Design review: a 78-residue minibinder against a CZB domain-containing protein

The target is a CZB domain-containing protein from Sulfurimonas sp.; CZB domains are zinc-binding domains found in bacterial chemoreceptors and other signalling proteins. The structures and the rankings below are all computed, and nothing here has been measured.

Target sequence: MATSMKVELALFKTDAYSSIFELKESYVYNDHTSCNIGKWYISEGAEYFGHTNAYKNIGEIHKKIHSSITGNLYFIKNDLAFKSENIDSIVQNFKEMEDAADNMFKQLDNIVKEF

The site lies mostly on target helices, in two stretches: Thr3 to Tyr27, and Ala81 to Asp99, which begins with a short loop. Its middle is greasy, with Val7, Ala10, Leu11, Tyr17, Phe21, Phe82, Ile87, Ile90, Val91 and Phe94. Charged residues surround this patch, among them Lys6, Lys13, Asp15, Glu22, Asp88, Lys95, Glu98 and Asp99.

Starting binder: MKFRSPEQKELYEKLRSMYSGGRPTSSQEETLKVLAANIRDPEERKKNFEQIVNLLVVAFPHYSREEIEEILREVESQ

Backbone model:
């Protein structure tokens, strides 16, 4: 169960990077509650792990993962992704996403320990 | 990799080097091992090796292709 969410997070990252390079929209820009991690969070995640501190932290971190890259959709829709003045902002957005994802991987490990 | 503009190349290179002193943690290496280990059939692992490497290179741009291949081969040798 926690391993499946690690896979979903890796797929999220793949789509986020592919989106900016292909200038295509992606599910990663939808609200965090609509993706498979968000669905797990209010269902099996809540049922089996809702008593853990790791579960509580996962909610905040997962929301941060989505919010970190939301600005990339603006760049894509307005044809601004490959403007020199915007590249550093895109890189910073991915740095924030990667830091949050790294923390998410850690919390998914911790959720098993607290169970 | 072929780029459509100098700016696209600049973005790619900056993303691949955004952690010049190292990677955020070893948790992403563990994730790479988990993804590699989900291949159940040894024949499917050989057949799909290049496809899996290509996926992971996109998902983990701060790892080199060679580092990803090494991790995958270590999992396959077990």
């Amino acid at each position: 169960m926690a391993t499946s969410m690690k896979v979903e997070l890796a797929l999220f990252k793949t789509d986020a990077y592919s989106s900016i390079f292909e200038l295509k929209e992606s599910y990663v820009y939808n609200d965090h509650t609509s993706c498979n991690i968000g669905k797990w969070y209010i269902s099996e995640g809540a049922e089996y792990f809702g008593h853990t501190n790791a579960y509580k932290n996962i909610g905040e971190i997962h929301k941060k993962i989505h919010s970190s890259i939301t600005g990339n959709l603006y760049f894509i829709k307005n044809d601004l992704a490959f403007k020199s003045e915007n590249i550093d902002s895109i890189v910073q957005n991915f740095k924030e996403m990667e830091d949050a994802a790294d923390n998410m991987f850690k919390q998914l490990d911790n959720i098993v320990k607290e169970f | 990799m072929k780029f459509r503009s100098p700016e696209q190349k600049e973005l790619y290179e900056k993303l691949r080097s955004m952690y010049s002193g190292g990677r955020p943690t070893s948790s992403q290496e563990e994730t790479l091992k988990v993804l590699a280990a989900n291949i159940r059939d040894p024949e499917e692992r050989k057949k799909n090796f290049e496809q899996i490497v290509n996926l992971l290179v996109v998902a983990f741009p701060h790892y080199s292709r060679e580092e990803i291949e090494e991790i995958l081969r270590e999992v396959e040798s077990q």

The binder is a small helical protein. In the starting model, helix 1 supplies most of the contacts: Leu11 and Leu15 sit on the greasy patch, and Lys14 forms a salt bridge with the target's Asp88. Helix 2 reaches the target's Ala10 through Leu35, and helix 3 reaches Thr14 through Leu55 and Ala59.

Design 1. The edits are Q28E and N38L on helix 2 and V58L on helix 3. Together they rank higher than the start, and this becomes the best design so far. Val58 only grazes the target's Tyr17, while Leu58 rests on both Tyr17 and Phe21. Glu28 gives up Gln28's contact with Phe105, and residue 38 stays at the margin near Val7 either way. The larger nonpolar side chain at 58 probably helps, but the three edits are not separated.

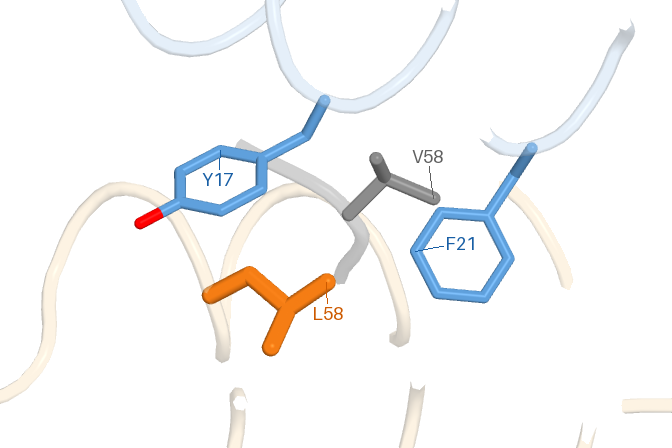
V58L on the binder, old side chain gray and new one orange, beside the target's Tyr17 and Phe21 in blue. Each close-up shows one of several predicted models, with close polar atoms joined by dashes; a bond that most other predictions lack is treated as absent in the text.

Design 2. The edits are S5Y in the loop before helix 1, L15V on helix 1 and L35I on helix 2. The modelled interface deteriorates, so the best design so far is kept. Leu15 touches the target's Tyr17, Phe21, Val91 and Phe94; Val15 keeps only Tyr17. Tyr5 gains a firm contact with Phe82, and Ile35 holds Ala10 and Leu11 just as leucine did. The shorter side chain at 15 is a likely contributor, though the edits came as a set.

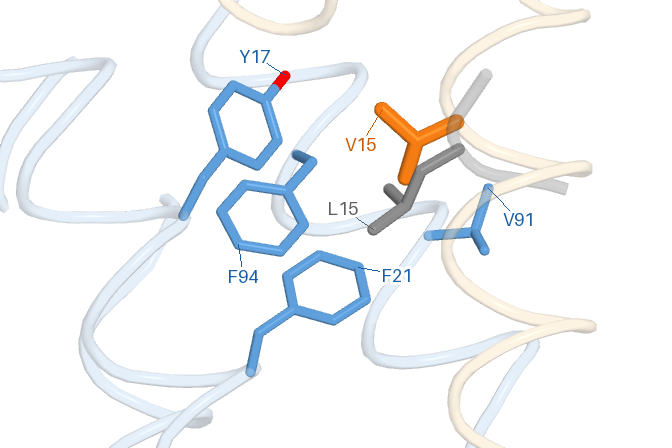
L15V on the binder, with the target's Tyr17, Phe21, Val91 and Phe94.

Design 3. The edits are L15F on helix 1, L35K on helix 2 and F60Y in the loop after helix 3. This is expected to be a much weaker binder and is set aside. The model no longer settles on one placement, so only the old contacts can be read: Leu15 on the target's Tyr17, Phe21, Val91 and Phe94, Leu35 on Ala10 and Leu11, and Phe60 on Ala10. Lys35 would bring a charge to nonpolar Ala10 and Leu11, which may be part of the problem, but no single edit can be blamed.

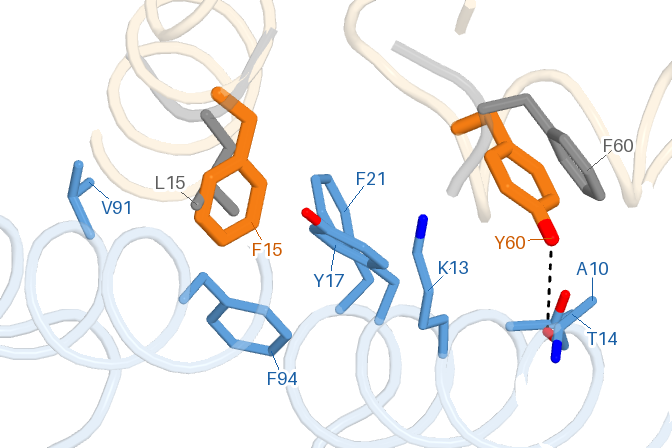
L15F and F60Y on the binder, with target residues including Ala10, Tyr17, Phe21 and Phe94.

Design 4. The only edit is L11A, on helix 1. Predicted binding is greatly reduced, and the best design so far stands. Leu11 lies against the target's Phe21, Ile87 and Ile90, and with alanine the model loses its confident placement. Since nothing else changed, the fall belongs to this edit. Alanine is probably too small to cover these three nonpolar residues.

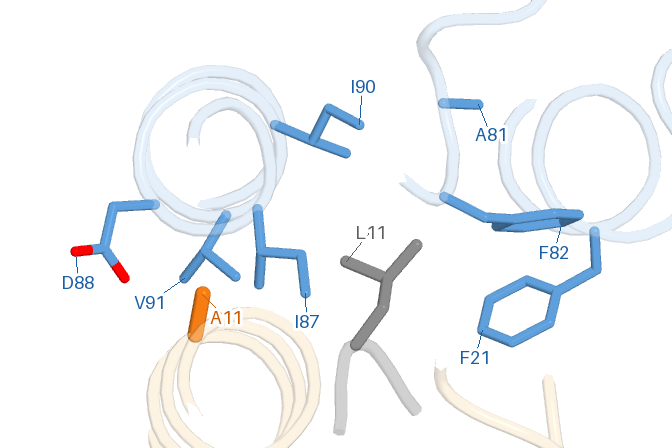
L11A on the binder, laid onto the earlier pose, with the target's Phe21, Phe82, Ile87 and Ile90 among those drawn.

Design 5. The edits are Q8F and Y12F on helix 1 and S27K in the loop before helix 2. The set ranks far lower than the best design so far and is dropped. Before the change, the Gln8 side chain hydrogen-bonds to the backbone of the target's Phe21 and also touches Phe82, Tyr12 lies on Phe21, and Ser27 hydrogen-bonds to Lys6. Afterwards no placement is reliable. Lys27 would set one positive charge near another at Lys6, a plausible cost, but the three edits are not told apart.

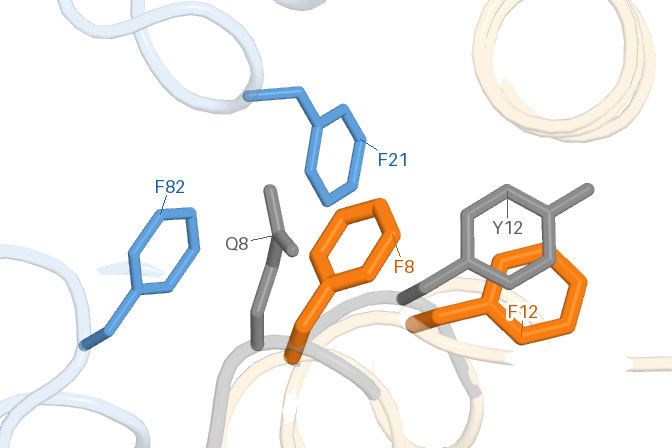
Q8F and Y12F on the binder, with the target's Phe21 and Phe82.

Design 6. The only edit is M18A, near the end of helix 1. Predicted binding is essentially unchanged, so the edit is not carried forward. Met18 leans on the target's Val91, Phe94 and Lys95, whereas Ala18 comes only loosely near Val91 and Lys95. Lys14 also loses its contact with Val91. Contact is lost at no predicted cost, which suggests that Met18 contributes little here.

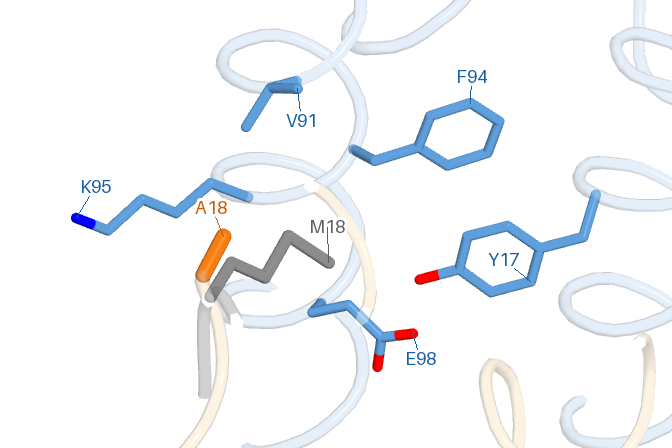
M18A on the binder, with the target's Val91, Phe94, Lys95 and Glu98 among those drawn.

Design 7. The only edit is L11E, on helix 1. The modelled interface deteriorates severely, and the best design so far is kept. The leucine it replaces contacts the target's Phe21, Ile87 and Ile90; with glutamate there is no dependable pose to read. A negative charge is likely a poor match for three nonpolar neighbors.

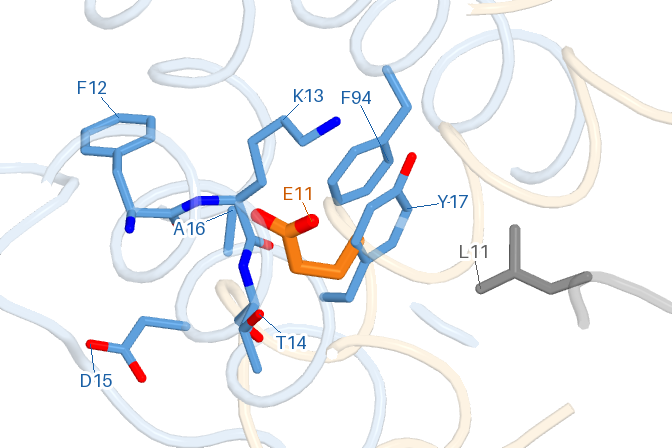
L11E on the binder, laid onto the earlier pose, with target residues including Lys13, Asp15, Tyr17 and Phe94.

Design 8. The only edit is L58T, on helix 3. It is expected to be a far weaker binder and goes no further. Leu58 sits on the target's Tyr17 and Phe21, and the threonine version has no trustworthy placement. Threonine is both smaller and more polar than leucine, and either difference could weaken the hold on these aromatic residues.

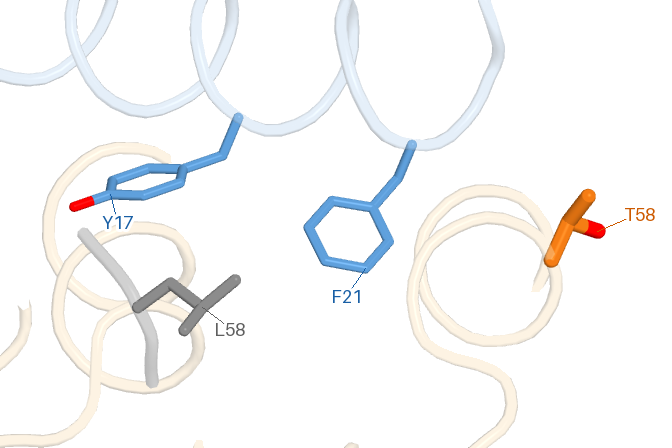
L58T on the binder, laid onto the earlier pose, with the target's Tyr17 and Phe21.

Design 9. The edits are M18D on helix 1 and A59E at the end of helix 3. The pair ranks far lower, and the best design so far stands. Asp18 only grazes the target's Val91, where Met18 had also held Phe94 and Lys95. Ala59's backbone hydrogen bond to Lys13 disappears, and Glu59 lies on Thr14 and Tyr17 instead. M18A shed similar contacts without penalty, so lost packing at 18 is a weak explanation. The new charges may matter more, but which one is unclear.

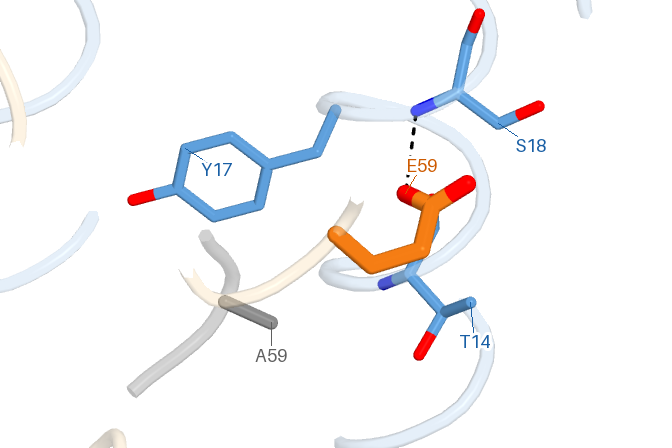
A59E on the binder, with the target's Thr14, Tyr17 and Ser18.

Design 10. The edits are K14F on helix 1 and L35F and L38F on helix 2. Predicted binding is greatly reduced, and none of the three is kept. Lys14 had a salt bridge with the target's Asp88 and a contact with Val91, Leu35 covered Ala10 and Leu11, and Leu38 was only marginally near Val7. The new pose is too uncertain to read. Phenylalanine cannot replace the charge pairing with Asp88, which may account for some of the loss, but the edits are not isolated.

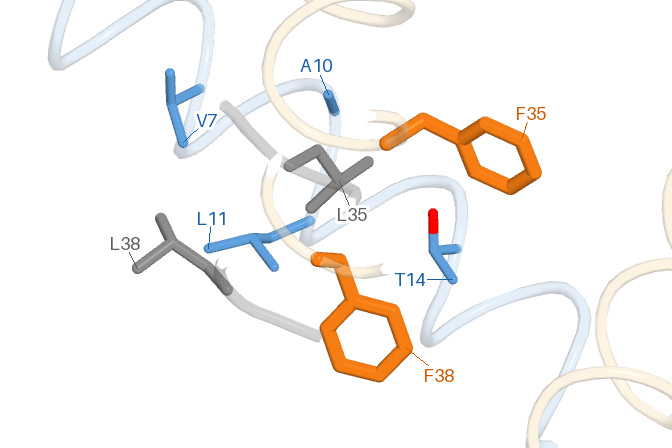
L35F and L38F on the binder, laid onto the earlier pose, with the target's Val7, Ala10, Leu11 and Thr14.

Design 11. The only edit is L35Y, on helix 2. It ranks lower than the best design so far, which is retained. Tyr35 gains a hydrogen bond to the target's Thr14 but gives up Leu35's contacts with Ala10 and Leu11. The whole pose shifts, and Ser27 trades its hydrogen bond with Lys6 for bonds to Glu98 and Asp102. The bulkier, more polar tyrosine probably suits this nonpolar spot less well, even with its new hydrogen bond.

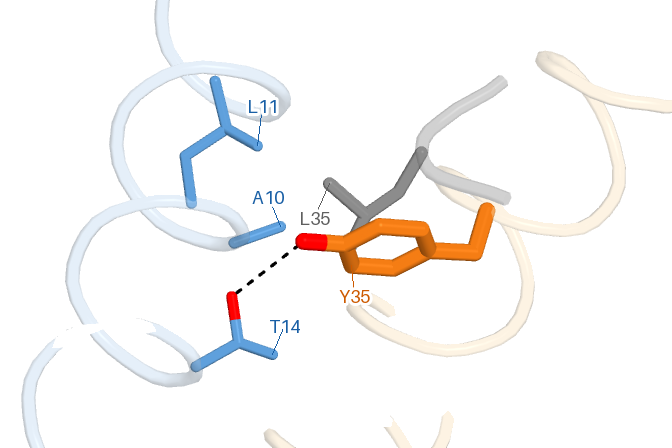
L35Y on the binder, with the target's Ala10, Leu11 and Thr14.

Design 12. The edits are L11F on helix 1 and A59E on helix 3. The modelled interface deteriorates severely, so both are left behind. Leu11 had held the target's Phe21, Ile87 and Ile90, while Ala59 had contacted Lys13 and hydrogen-bonded to it through its own backbone. No reliable pose replaces these. Phenylalanine is nonpolar, so any trouble at 11 would more likely come from its size or shape, but A59E may be responsible instead.

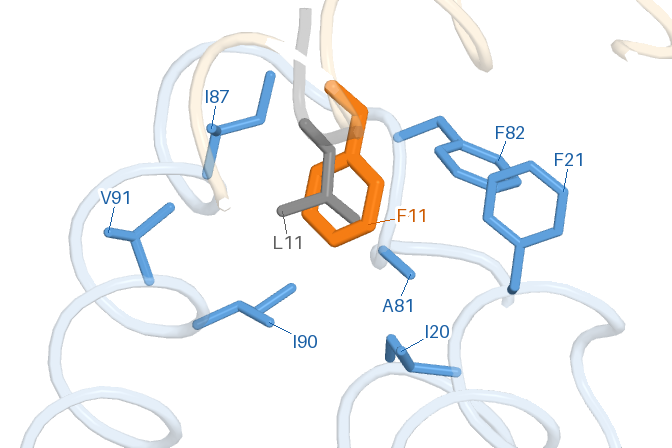
L11F on the binder, with the target's Phe21, Phe82, Ile87 and Ile90 among those drawn.

Design 13. The only edit is P61W, in the loop after helix 3. This is expected to be a weaker binder, and the best design so far is unchanged. Pro61 is only loosely near the target's Lys13, and Trp61 only loosely near Glu98. The large aromatic ring apparently finds no firm partner here, though the contacts do not show why it should do harm.

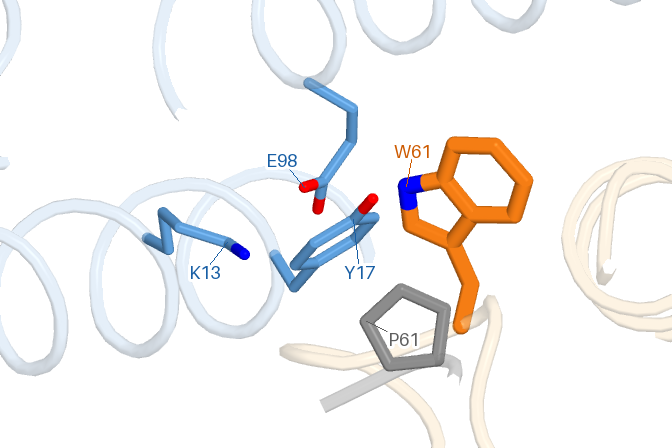
P61W on the binder, with the target's Lys13, Tyr17 and Glu98.

Design 14. The edits are L11E on helix 1, L55I on helix 3 and P61A in the loop that follows. The set ranks far lower and is discarded. Leu11 touched the target's Phe21, Ile87 and Ile90, Leu55 touched Tyr17 and Ser18, and Pro61 was marginal; the new placement is unreliable. L11E alone had already produced a large fall, so it could be enough to explain this one. Nothing firm can be said about L55I or P61A.

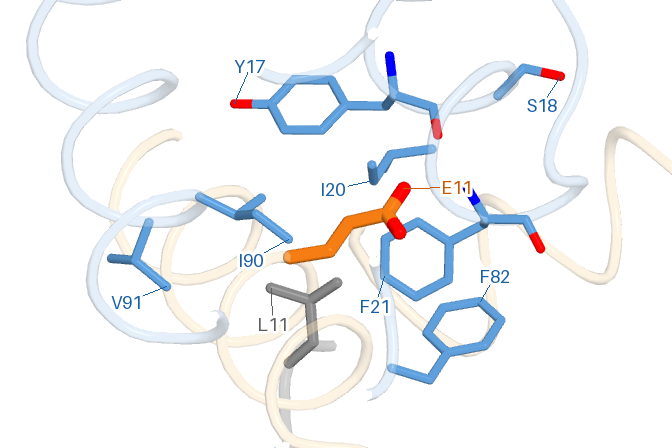
L11E on the binder, laid onto the earlier pose, with the target's Phe21, Phe82, Ile90 and Val91 among those drawn.

Design 15. The only edit is I39L, on helix 2. Predicted binding is improved, and this becomes the best design so far. Ile39 has no lasting contact with the target, and Leu39 just reaches Leu11. Meanwhile Met18 loses Val91 and Leu58 loses Phe21. The contacts therefore do not explain the gain, although the edit stands alone and the gain is its own.

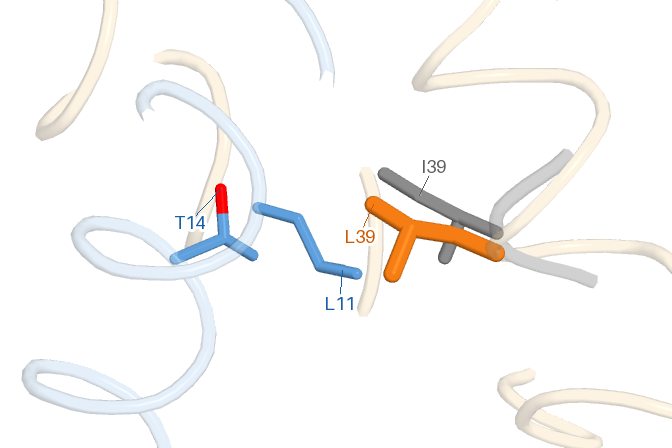
I39L on the binder, with the target's Leu11 and Thr14.

Design 16. The only edit is L58V, on helix 3, which restores the starting residue. It ranks far lower, so Leu58 stays. Val58 touches the target's Tyr17 and Phe21, where Leu58 now touches only Tyr17, so the local contacts do not account for the fall. Elsewhere, Thr31 loses Val7, and Glu28 comes near the like-charged Glu98. Valine's smaller size may be a factor, as it may have been for threonine.

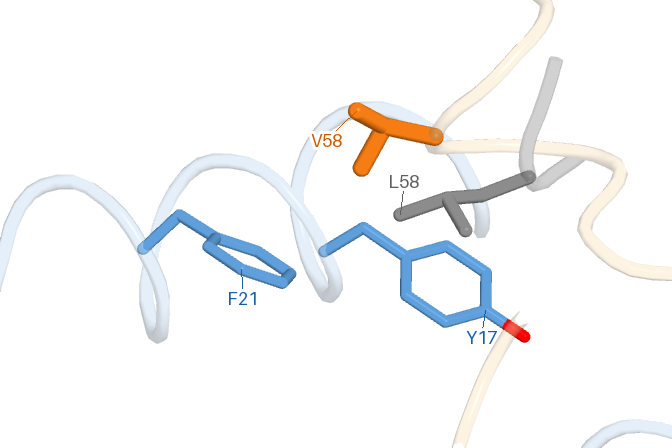
L58V on the binder, with the target's Tyr17 and Phe21.

Design 17. The edits are Q8N on helix 1 and L35I on helix 2. The pair is expected to be a far weaker binder, and the best design so far remains. Asn8 still touches the target's Phe21 and Phe82, as Gln8 did. Ile35 keeps Ala10 but loses Leu11, and the salt bridge from Arg23 to Asp102 is gone. These modest changes do not explain so large a drop, and the two edits cannot be separated.

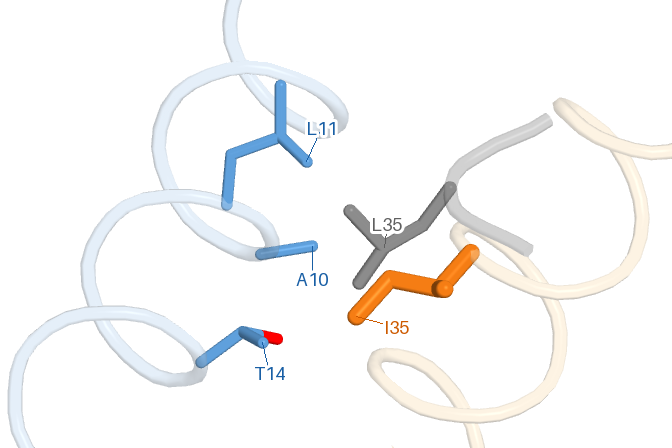
L35I on the binder, with the target's Ala10, Leu11 and Thr14.

Design 18. The edits are T31V and L35V, both on helix 2. The modelled interface improves greatly, and this becomes the best design so far. Val31 touches the target's Lys6 as well as Val7, which was Thr31's only contact, and Val35 keeps Ala10 and Leu11. The Arg23 to Asp102 salt bridge is absent here too, so losing it need not be costly. Exchanging a polar threonine for nonpolar valine beside Val7 probably helps, but the share owed to each edit is unknown.

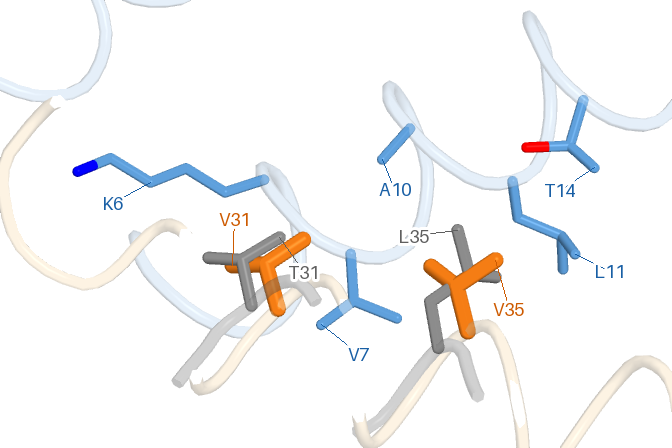
T31V and L35V on the binder, with the target's Lys6, Val7, Ala10, Leu11 and Thr14.

Design 18 is the best overall and ranks far above the start. It carries Q28E, T31V, L35V, N38L, I39L and V58L.

Final binder: MKFRSPEQKELYEKLRSMYSGGRPTSSEEEVLKVVAALLRDPEERKKNFEQIVNLLVLAFPHYSREEIEEILREVESQ

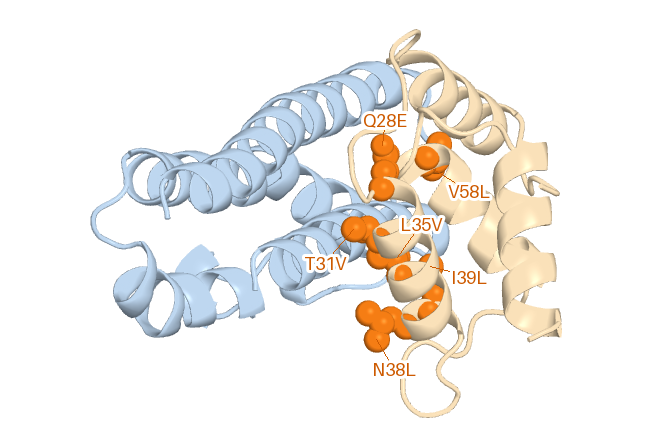
The whole final complex, target pale blue and binder pale orange, with the side chains that differ from the start as orange spheres.

What this target wants from a binder, as far as the predictions go, is a nonpolar face with charges placed around its edge. Position 11 is the clearest case: leucine meets Phe21, Phe82, Ile87 and Ile90, and alanine and glutamate each fail alone. Position 58 also favors leucine, over both threonine and valine. Leucine at 15 spans Tyr17, Phe21, Val91 and Phe94, and the sets that replaced it fared worse, though it was never tested alone.

On helix 2, the predictions favor compact nonpolar side chains facing Val7, Ala10 and Leu11. Valine at 31 and 35 came with the largest gain, as a pair. Tyrosine at 35 did worse alone, and lysine, phenylalanine and isoleucine there appeared only in losing sets. Leucine at 39 helped alone, for reasons the contacts do not show.

Around the edge, opposite charges are worth keeping: Lys14 with Asp88, Arg45 with Asp15, and Lys47 with Glu22. Tyr19 adds hydrogen bonds at Lys95 and Asp99. Position 18 tolerates alanine, so it offers some freedom, but aspartate there is doubtful. Glutamate at 59 appeared in two failing pairs and is better avoided, as is tryptophan at 61. Above all, the predictions advise against putting a charge, or too small a side chain, at position 11.